# Designing a nanobody against Tsi2

How can a protein grip helices where acidic side chains surround exposed leucine and valine? Covering the hydrophobic groups is favorable, but burying a carboxylate is costly unless a polar partner replaces its water. This is the problem posed by Tsi2, an immunity protein from Pseudomonadota.

Target sequence: MNLKPQTLMVAIQCVAARTRELDAQLQNDDPQNAAELEQLLVGYDLAADDLKNAYEQALGQYSGLPPYDRLIEEPAS

Starting nanobody: QVQLVESGGGSVQAGGSLRLSCAASGVTLSNHPTGWFRQAPGKQREFVAAIFSHLGLIYYADSVKGRFTITRDNAKNTMYLQMDSLKPEDTAVYYCNAVVRDSSGGYEYYWGQGTQVTVSS

All structures and outcomes here are computed predictions, untested by experiment. Numbering runs sequentially along each chain, without an antibody scheme.

Initially, binder Pro33, Phe52 and Val99 gather around target Val42. Binder Ser53 and His54, in the CDR2 loop, hydrogen-bond to target Asp45, while Tyr109 in CDR3 bonds to target Glu38. Each trial changes the baseline, meaning the best binder so far.

## Trial 1

Problem: What is the predicted effect of p.Phe52Met, p.Ser53His and p.Val100Arg on binding?

Solution: Negative. Binder Phe52 and Ser53 both meet target Asp45 in the baseline, while Val100 has no stable partner. The variant cannot be placed reliably, so contacts cannot identify the cause.

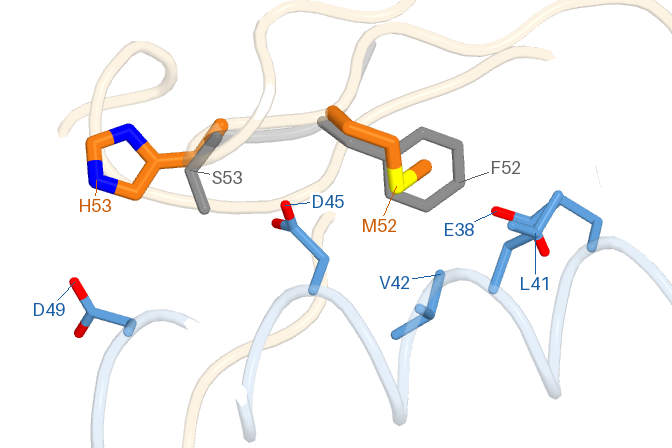
Changes p.Phe52Met and p.Ser53His, with old side chains gray, new ones orange, and target residues including Val42 and Asp45 blue. These views use one predicted model apiece and draw its polar contacts as dashes; the text goes by what most predictions agree on, which may be fewer bonds.

## Trial 2

Problem: Would p.Phe52Met, p.Ser53His and p.Arg101Tyr strengthen the grip?

Solution: No, the predicted grip weakens. Tyrosine cannot reproduce binder Arg101's salt bridge to target Asp50, but the pose is uncertain and the repeated CDR2 changes may be responsible.

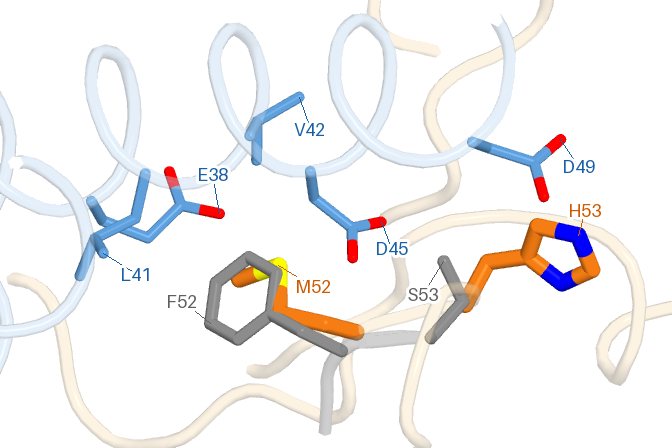
Changes p.Phe52Met and p.Ser53His beside target Leu41, Val42 and Asp45.

## Trial 3

Problem: True or false: p.Phe52Tyr, p.Arg101Trp and p.Tyr109Asp alter binding very little.

Solution: False; predicted binding deteriorates sharply, with no dependable pose. Binder Asp109 may repel target Glu38, and Tyr52 brings a hydroxyl toward the target's hydrophobic Leu41 and Val42.

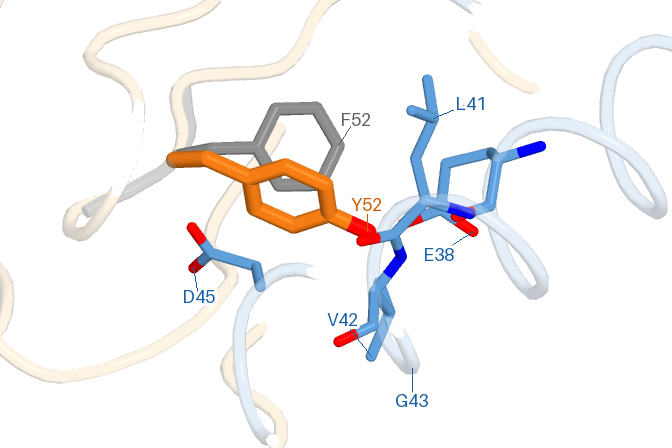
Change p.Phe52Tyr, laid onto the baseline pose, near target Leu41 and Val42.

## Trial 4

Problem: What is the predicted effect of p.Phe52Met, p.Leu57Lys and p.Tyr107Val on binding?

Solution: Positive. Binder Met52 keeps the ring's contacts with target Leu41, Val42 and Asp45, perhaps fitting more easily through its flexibility. Lys57 gives up leucine's contacts with target Asp23 and Leu41, and the smaller Val107 only grazes target Leu46.

The binder shifts: its Phe47 reaches target Leu26, its His54 hydrogen-bonds to target Tyr68, and its Leu55 leaves target Thr19 and Arg20. The three changes cannot be credited separately, and all enter the baseline.

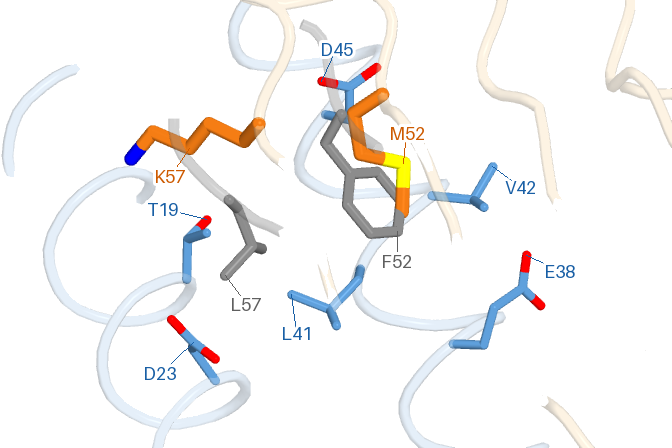
Changes p.Phe52Met and p.Leu57Lys with target Asp23, Leu41 and Val42.

## Trial 5

Problem: Would p.Ser53His, p.Val99Ala and p.Val100Arg tighten binding?

Solution: No, modelled binding weakens. Binder His53 trades serine's side-chain hydrogen bond to target Asp45 for one to Asp49. Ala99 scarcely reaches target Val42, and Arg100 only brushes target Leu46. Binder Tyr109 also loses its bond to target Glu38. These losses may outweigh a new salt bridge between binder Lys57 and target Asp23.

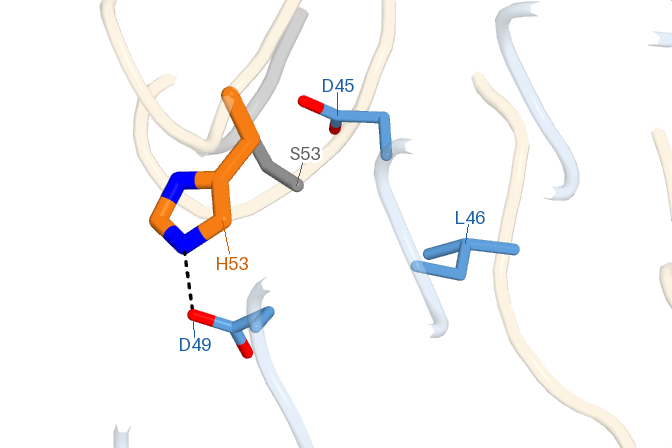
Change p.Ser53His beside target Asp45, Leu46 and Asp49.

## Trial 6

Problem: True or false: p.Pro33Ala, p.Ser53Asn and p.Tyr109Thr leave binding near the baseline.

Solution: False; predicted binding falls steeply, and no clear pose emerges. Alanine in CDR1 may cover target Val42 and Leu46 less well than proline, and threonine is probably too short to reach target Glu38.

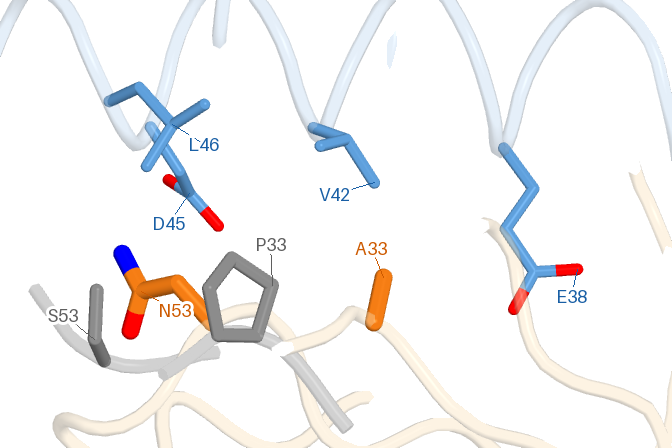
Changes p.Ser53Asn and p.Pro33Ala near target Val42, Asp45 and Leu46.

## Trial 7

Problem: What effect on binding is expected from p.Ser53Val, p.Ile58Thr and p.Arg101Asp?

Solution: Positive. Binder Val53 loses serine's hydroxyl bond to target Asp45 but keeps the backbone bond and rests against target Asp49. Position 58 has no lasting contact either way. Asp101 surrenders arginine's interactions with target Leu46 and Asp50, so that salt bridge appears dispensable. Valine's packing may help, although the contacts do not fully explain the gain. All three changes join the baseline.

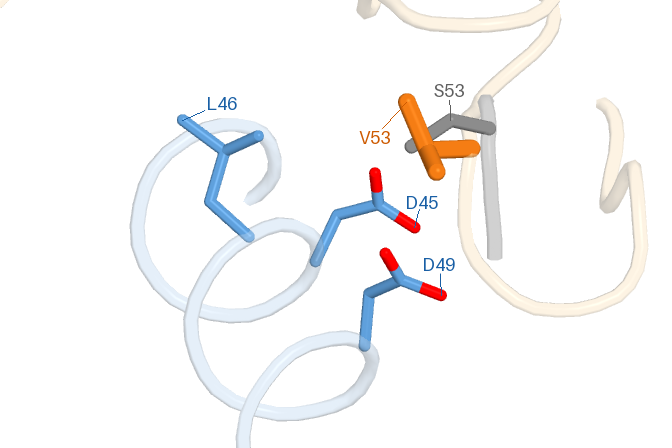
Change p.Ser53Val beside target Asp45, Leu46 and Asp49.

## Trial 8

Problem: Would p.Val53His, p.Val99Ala and p.Ser104Asp strengthen the hold?

Solution: No, the predicted hold is far weaker. Binder His53 adds a hydrogen bond to target Asp49, but Ala99 nearly loses target Val42, and binder Tyr109 leaves target Glu38. Position 104 stays unengaged. As in trial 5, shrinking Val99 may loosen CDR3.

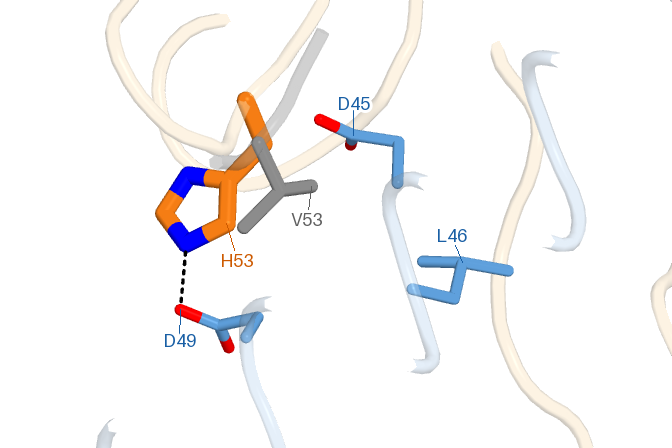
Change p.Val53His near target Asp45 and Asp49.

## Trial 9

Problem: True or false: p.Pro33Glu, p.Val107Ile and p.Tyr109Gly hardly affect binding.

Solution: False; computed binding deteriorates greatly, leaving the pose unresolved. Glutamate brings charge toward target Val42 and Leu46, while glycine removes the side chain that holds target Glu38. Either may matter more than the change at peripheral binder position 107.

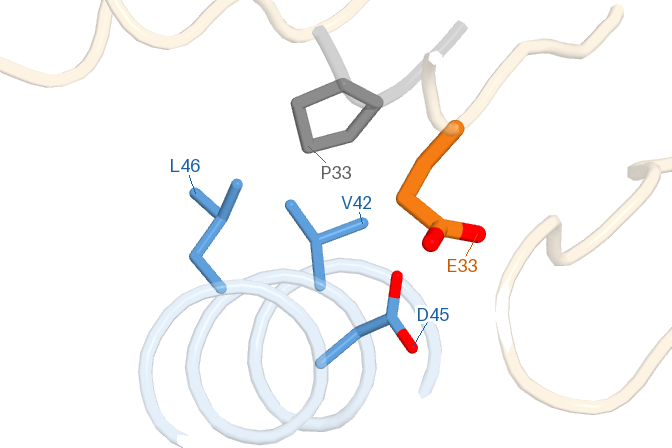
Change p.Pro33Glu with target Val42, Asp45 and Leu46.

## Trial 10

Problem: What is the modelled effect of p.Thr28Ile, p.Val53His and p.Tyr109Phe on binding?

Solution: Strongly negative, with no trustworthy pose. Binder Thr28 has no steady contact to lose. Phenylalanine lacks the hydroxyl for bonding to target Glu38, a plausible cost, though histidine replacing valine beside target Asp49 could also contribute.

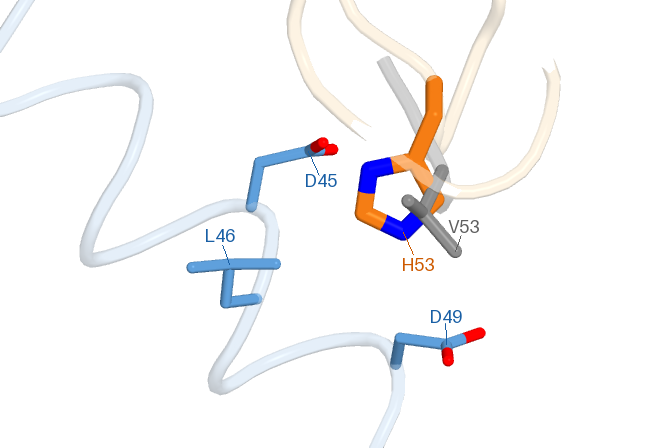
Change p.Val53His beside target Asp45, Leu46 and Asp49.

## Trial 11

Problem: Would p.Pro33Leu, p.Val99Thr and p.Tyr109Gly improve the grip?

Solution: No, the expected grip weakens greatly, and placement is uncertain. Two binder residues covering target Val42 become bulkier or more polar, which may spoil their fit, while target Glu38 loses its tyrosine partner.

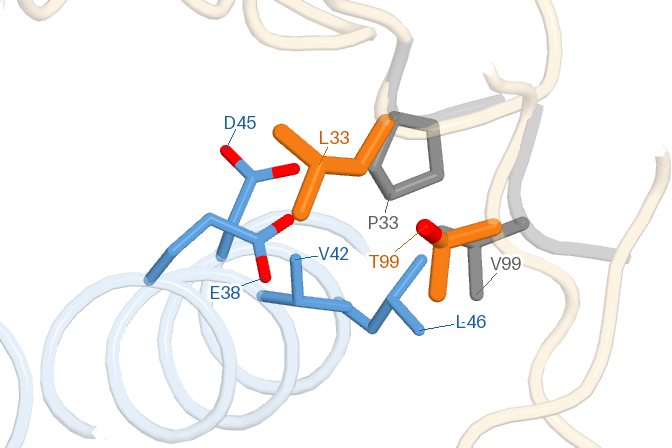
Changes p.Pro33Leu and p.Val99Thr, laid onto the baseline pose, near target Val42 and Leu46.

## Trial 12

Problem: True or false: p.Asn31Asp, p.Met52Leu and p.Val53Ser make little difference to binding.

Solution: False; predicted binding is much poorer, without a reliable pose. Branched leucine may fit target Leu41 and Val42 less well than methionine, and serine may forfeit the packing against target Asp49. Binder position 31, previously unengaged, gains a negative charge.

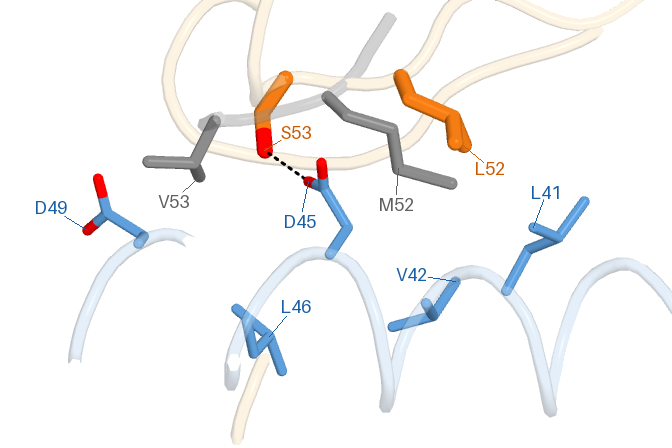
Changes p.Met52Leu and p.Val53Ser with target Leu41, Val42 and Asp49.

## Trial 13

Problem: What is the computed effect of p.Val53Ala, p.Tyr59Trp and p.Tyr109Met on binding?

Solution: Strongly negative. With no settled pose, the reasons are tentative. Tryptophan may crowd target Asp23, Leu26 and Leu41, alanine offers target Asp49 less surface, and methionine cannot donate tyrosine's hydrogen bond to target Glu38.

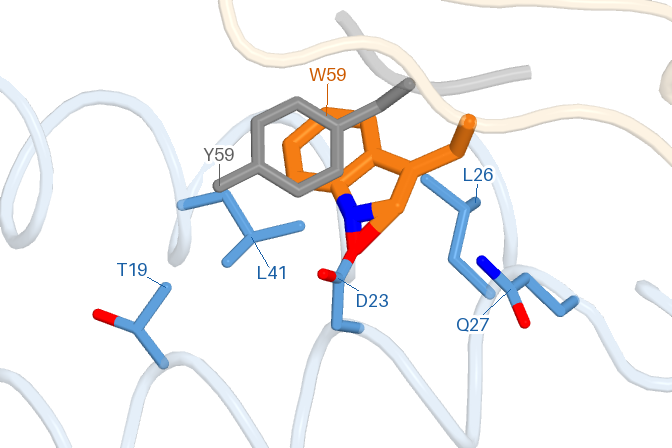
Change p.Tyr59Trp near target Asp23, Leu26 and Leu41.

## Trial 14

Problem: Would p.Val53His, p.Thr58Ile and p.Gly106Tyr strengthen binding?

Solution: No, predicted binding drops sharply. Binder His53 retains valine's contacts with target Asp45 and Asp49, and the other two positions remain unengaged. Binder Tyr109 stops packing against target Glu38, but such modest differences do not explain so large a loss.

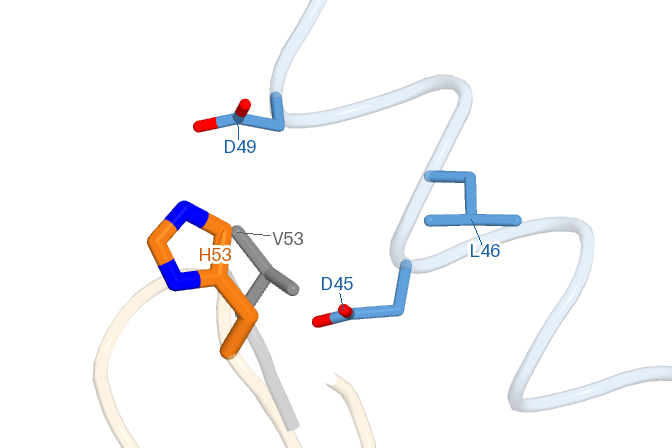
Change p.Val53His with target Asp45 and Asp49.

## Trial 15

Problem: True or false: p.Val53Lys, p.His54Asn and p.Tyr59Leu barely alter binding.

Solution: False; modelled binding deteriorates greatly, even though binder Lys53 forms a salt bridge with target Asp49. Asn54 keeps the hydrogen bond to target Tyr68 but loses the packing there, Leu59 misses target Asp23, and binder Tyr109 no longer lies against target Glu38. An added charge pair apparently cannot compensate.

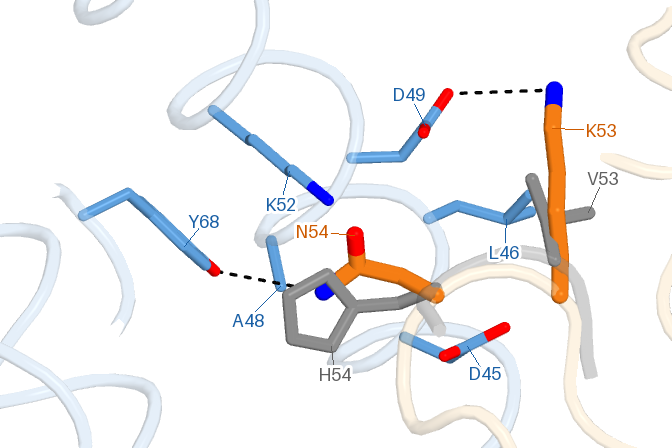
Changes p.His54Asn and p.Val53Lys near target Asp45, Asp49 and Tyr68.

## Trial 16

Problem: What effect on binding is predicted for p.Val53Lys, p.His54Tyr and p.Tyr59Thr?

Solution: Strongly negative, and the pose is unclear. Longer side chains at binder positions 53 and 54 may disturb their backbone bonds to target Asp45, while threonine probably covers less of target Leu26 and Leu41.

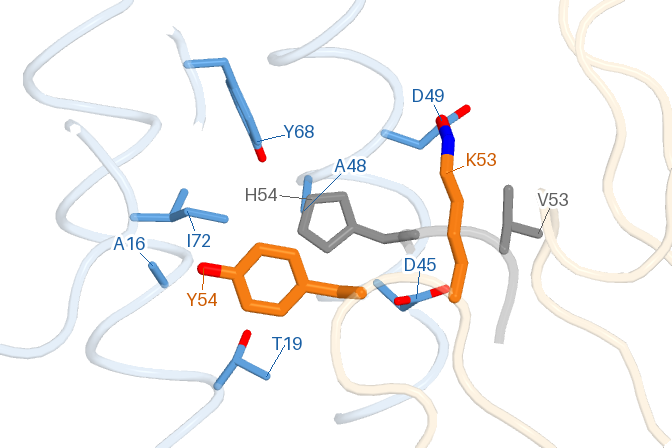
Changes p.His54Tyr and p.Val53Lys beside target Asp45, Asp49 and Tyr68.

## Trial 17

Problem: Would p.Val53Thr, p.Tyr59Phe and p.Tyr109Phe tighten the grip?

Solution: No, the computed grip is far weaker, with no convincing pose. Shapes change little, suggesting that hydroxyl placement matters: one appears beside target Asp49, while others vanish from the rings contacting target Asp23 and Glu38.

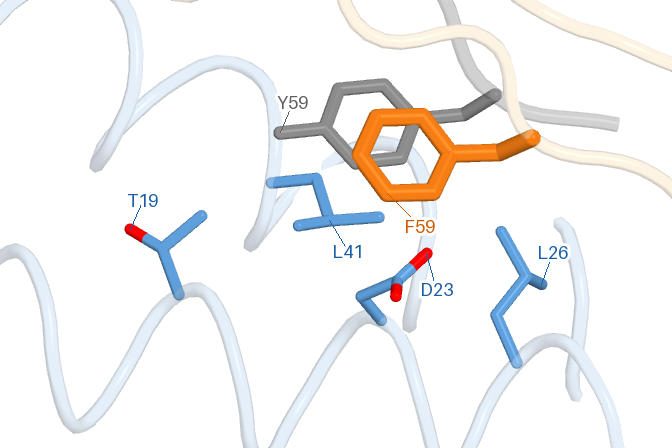
Change p.Tyr59Phe with target Asp23, Leu26 and Leu41.

## Trial 18

Problem: True or false: p.Leu55Gln, p.Val99Ile and p.Tyr109Ile leave binding much as it is.

Solution: False; predicted binding worsens greatly, and the variant has no secure placement. The baseline residues touch target Lys52, Val42 and Glu38, respectively. Losing tyrosine's hydrogen bond is a plausible cause, though it is not isolated.

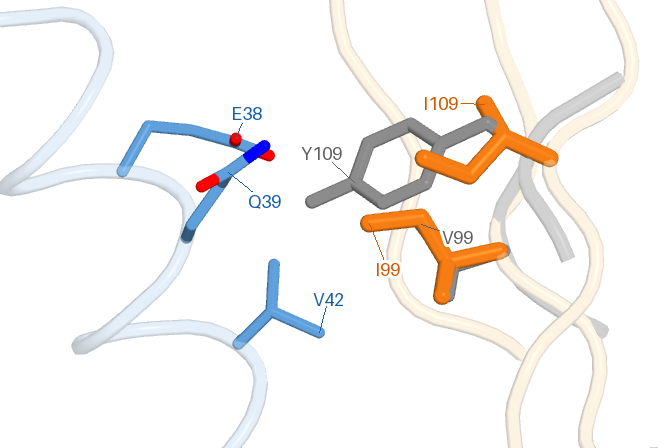
Changes p.Tyr109Ile and p.Val99Ile, laid onto the baseline pose, near target Glu38 and Val42.

## Trial 19

Problem: What is the expected effect of p.His54Asn, p.Tyr59Ser and p.Tyr109Arg on binding?

Solution: Negative. Binder Arg109 forms a salt bridge with target Glu38, and Ser59 hydrogen-bonds to target Asp23. However, Ser59 abandons target Leu26 and Leu41, and Asn54 loses packing against target Asp49 and Tyr68. The polar gains seem insufficient to replace the rings.

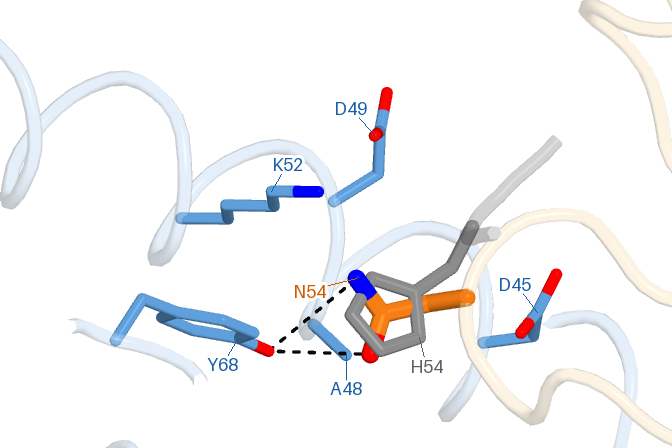
Change p.His54Asn beside target Asp45, Asp49 and Tyr68.

## What this target wants

The best design comes from trial 7 and carries p.Phe52Met, p.Ser53Val, p.Leu57Lys, p.Ile58Thr, p.Arg101Asp and p.Tyr107Val. It is predicted to bind far better than the start, with moderate confidence in its interface.

Final sequence: QVQLVESGGGSVQAGGSLRLSCAASGVTLSNHPTGWFRQAPGKQREFVAAIMVHLGKTYYADSVKGRFTITRDNAKNTMYLQMDSLKPEDTAVYYCNAVVDDSSGGVEYYWGQGTQVTVSS

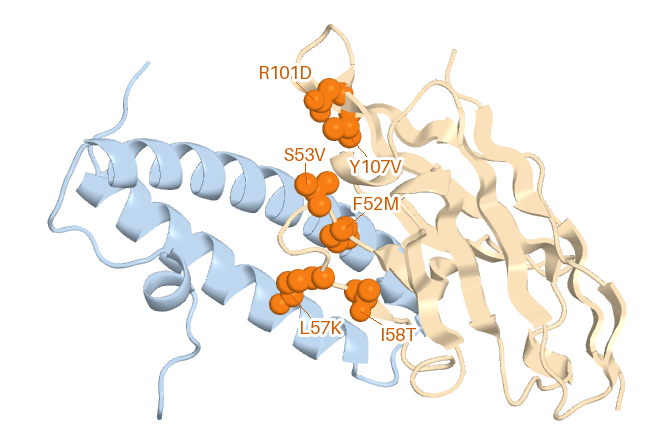
The final complex, with Tsi2 pale blue, the binder pale orange and side chains differing from the start as orange spheres.

The predictions favor hydrophobic cover over target Leu41, Val42 and Leu46, supplied by binder Pro33, Met52 and Val99. In CDR2, they favor compact Val53 and the ring of His54, both with backbone bonds to target Asp45, and with the histidine also engaging target Tyr68. They also favor two binder tyrosines: Tyr59 across target Asp23, Leu26 and Leu41, and Tyr109 both packing against and hydrogen-bonding to target Glu38.

Because the changes come in groups, these preferences are inferences. Still, every variant that replaces binder Pro33, His54, Tyr59, Val99 or Tyr109, or puts histidine or lysine at position 53, fares worse. Acidic as this site is, the predictions discourage trading close packing for extra salt bridges.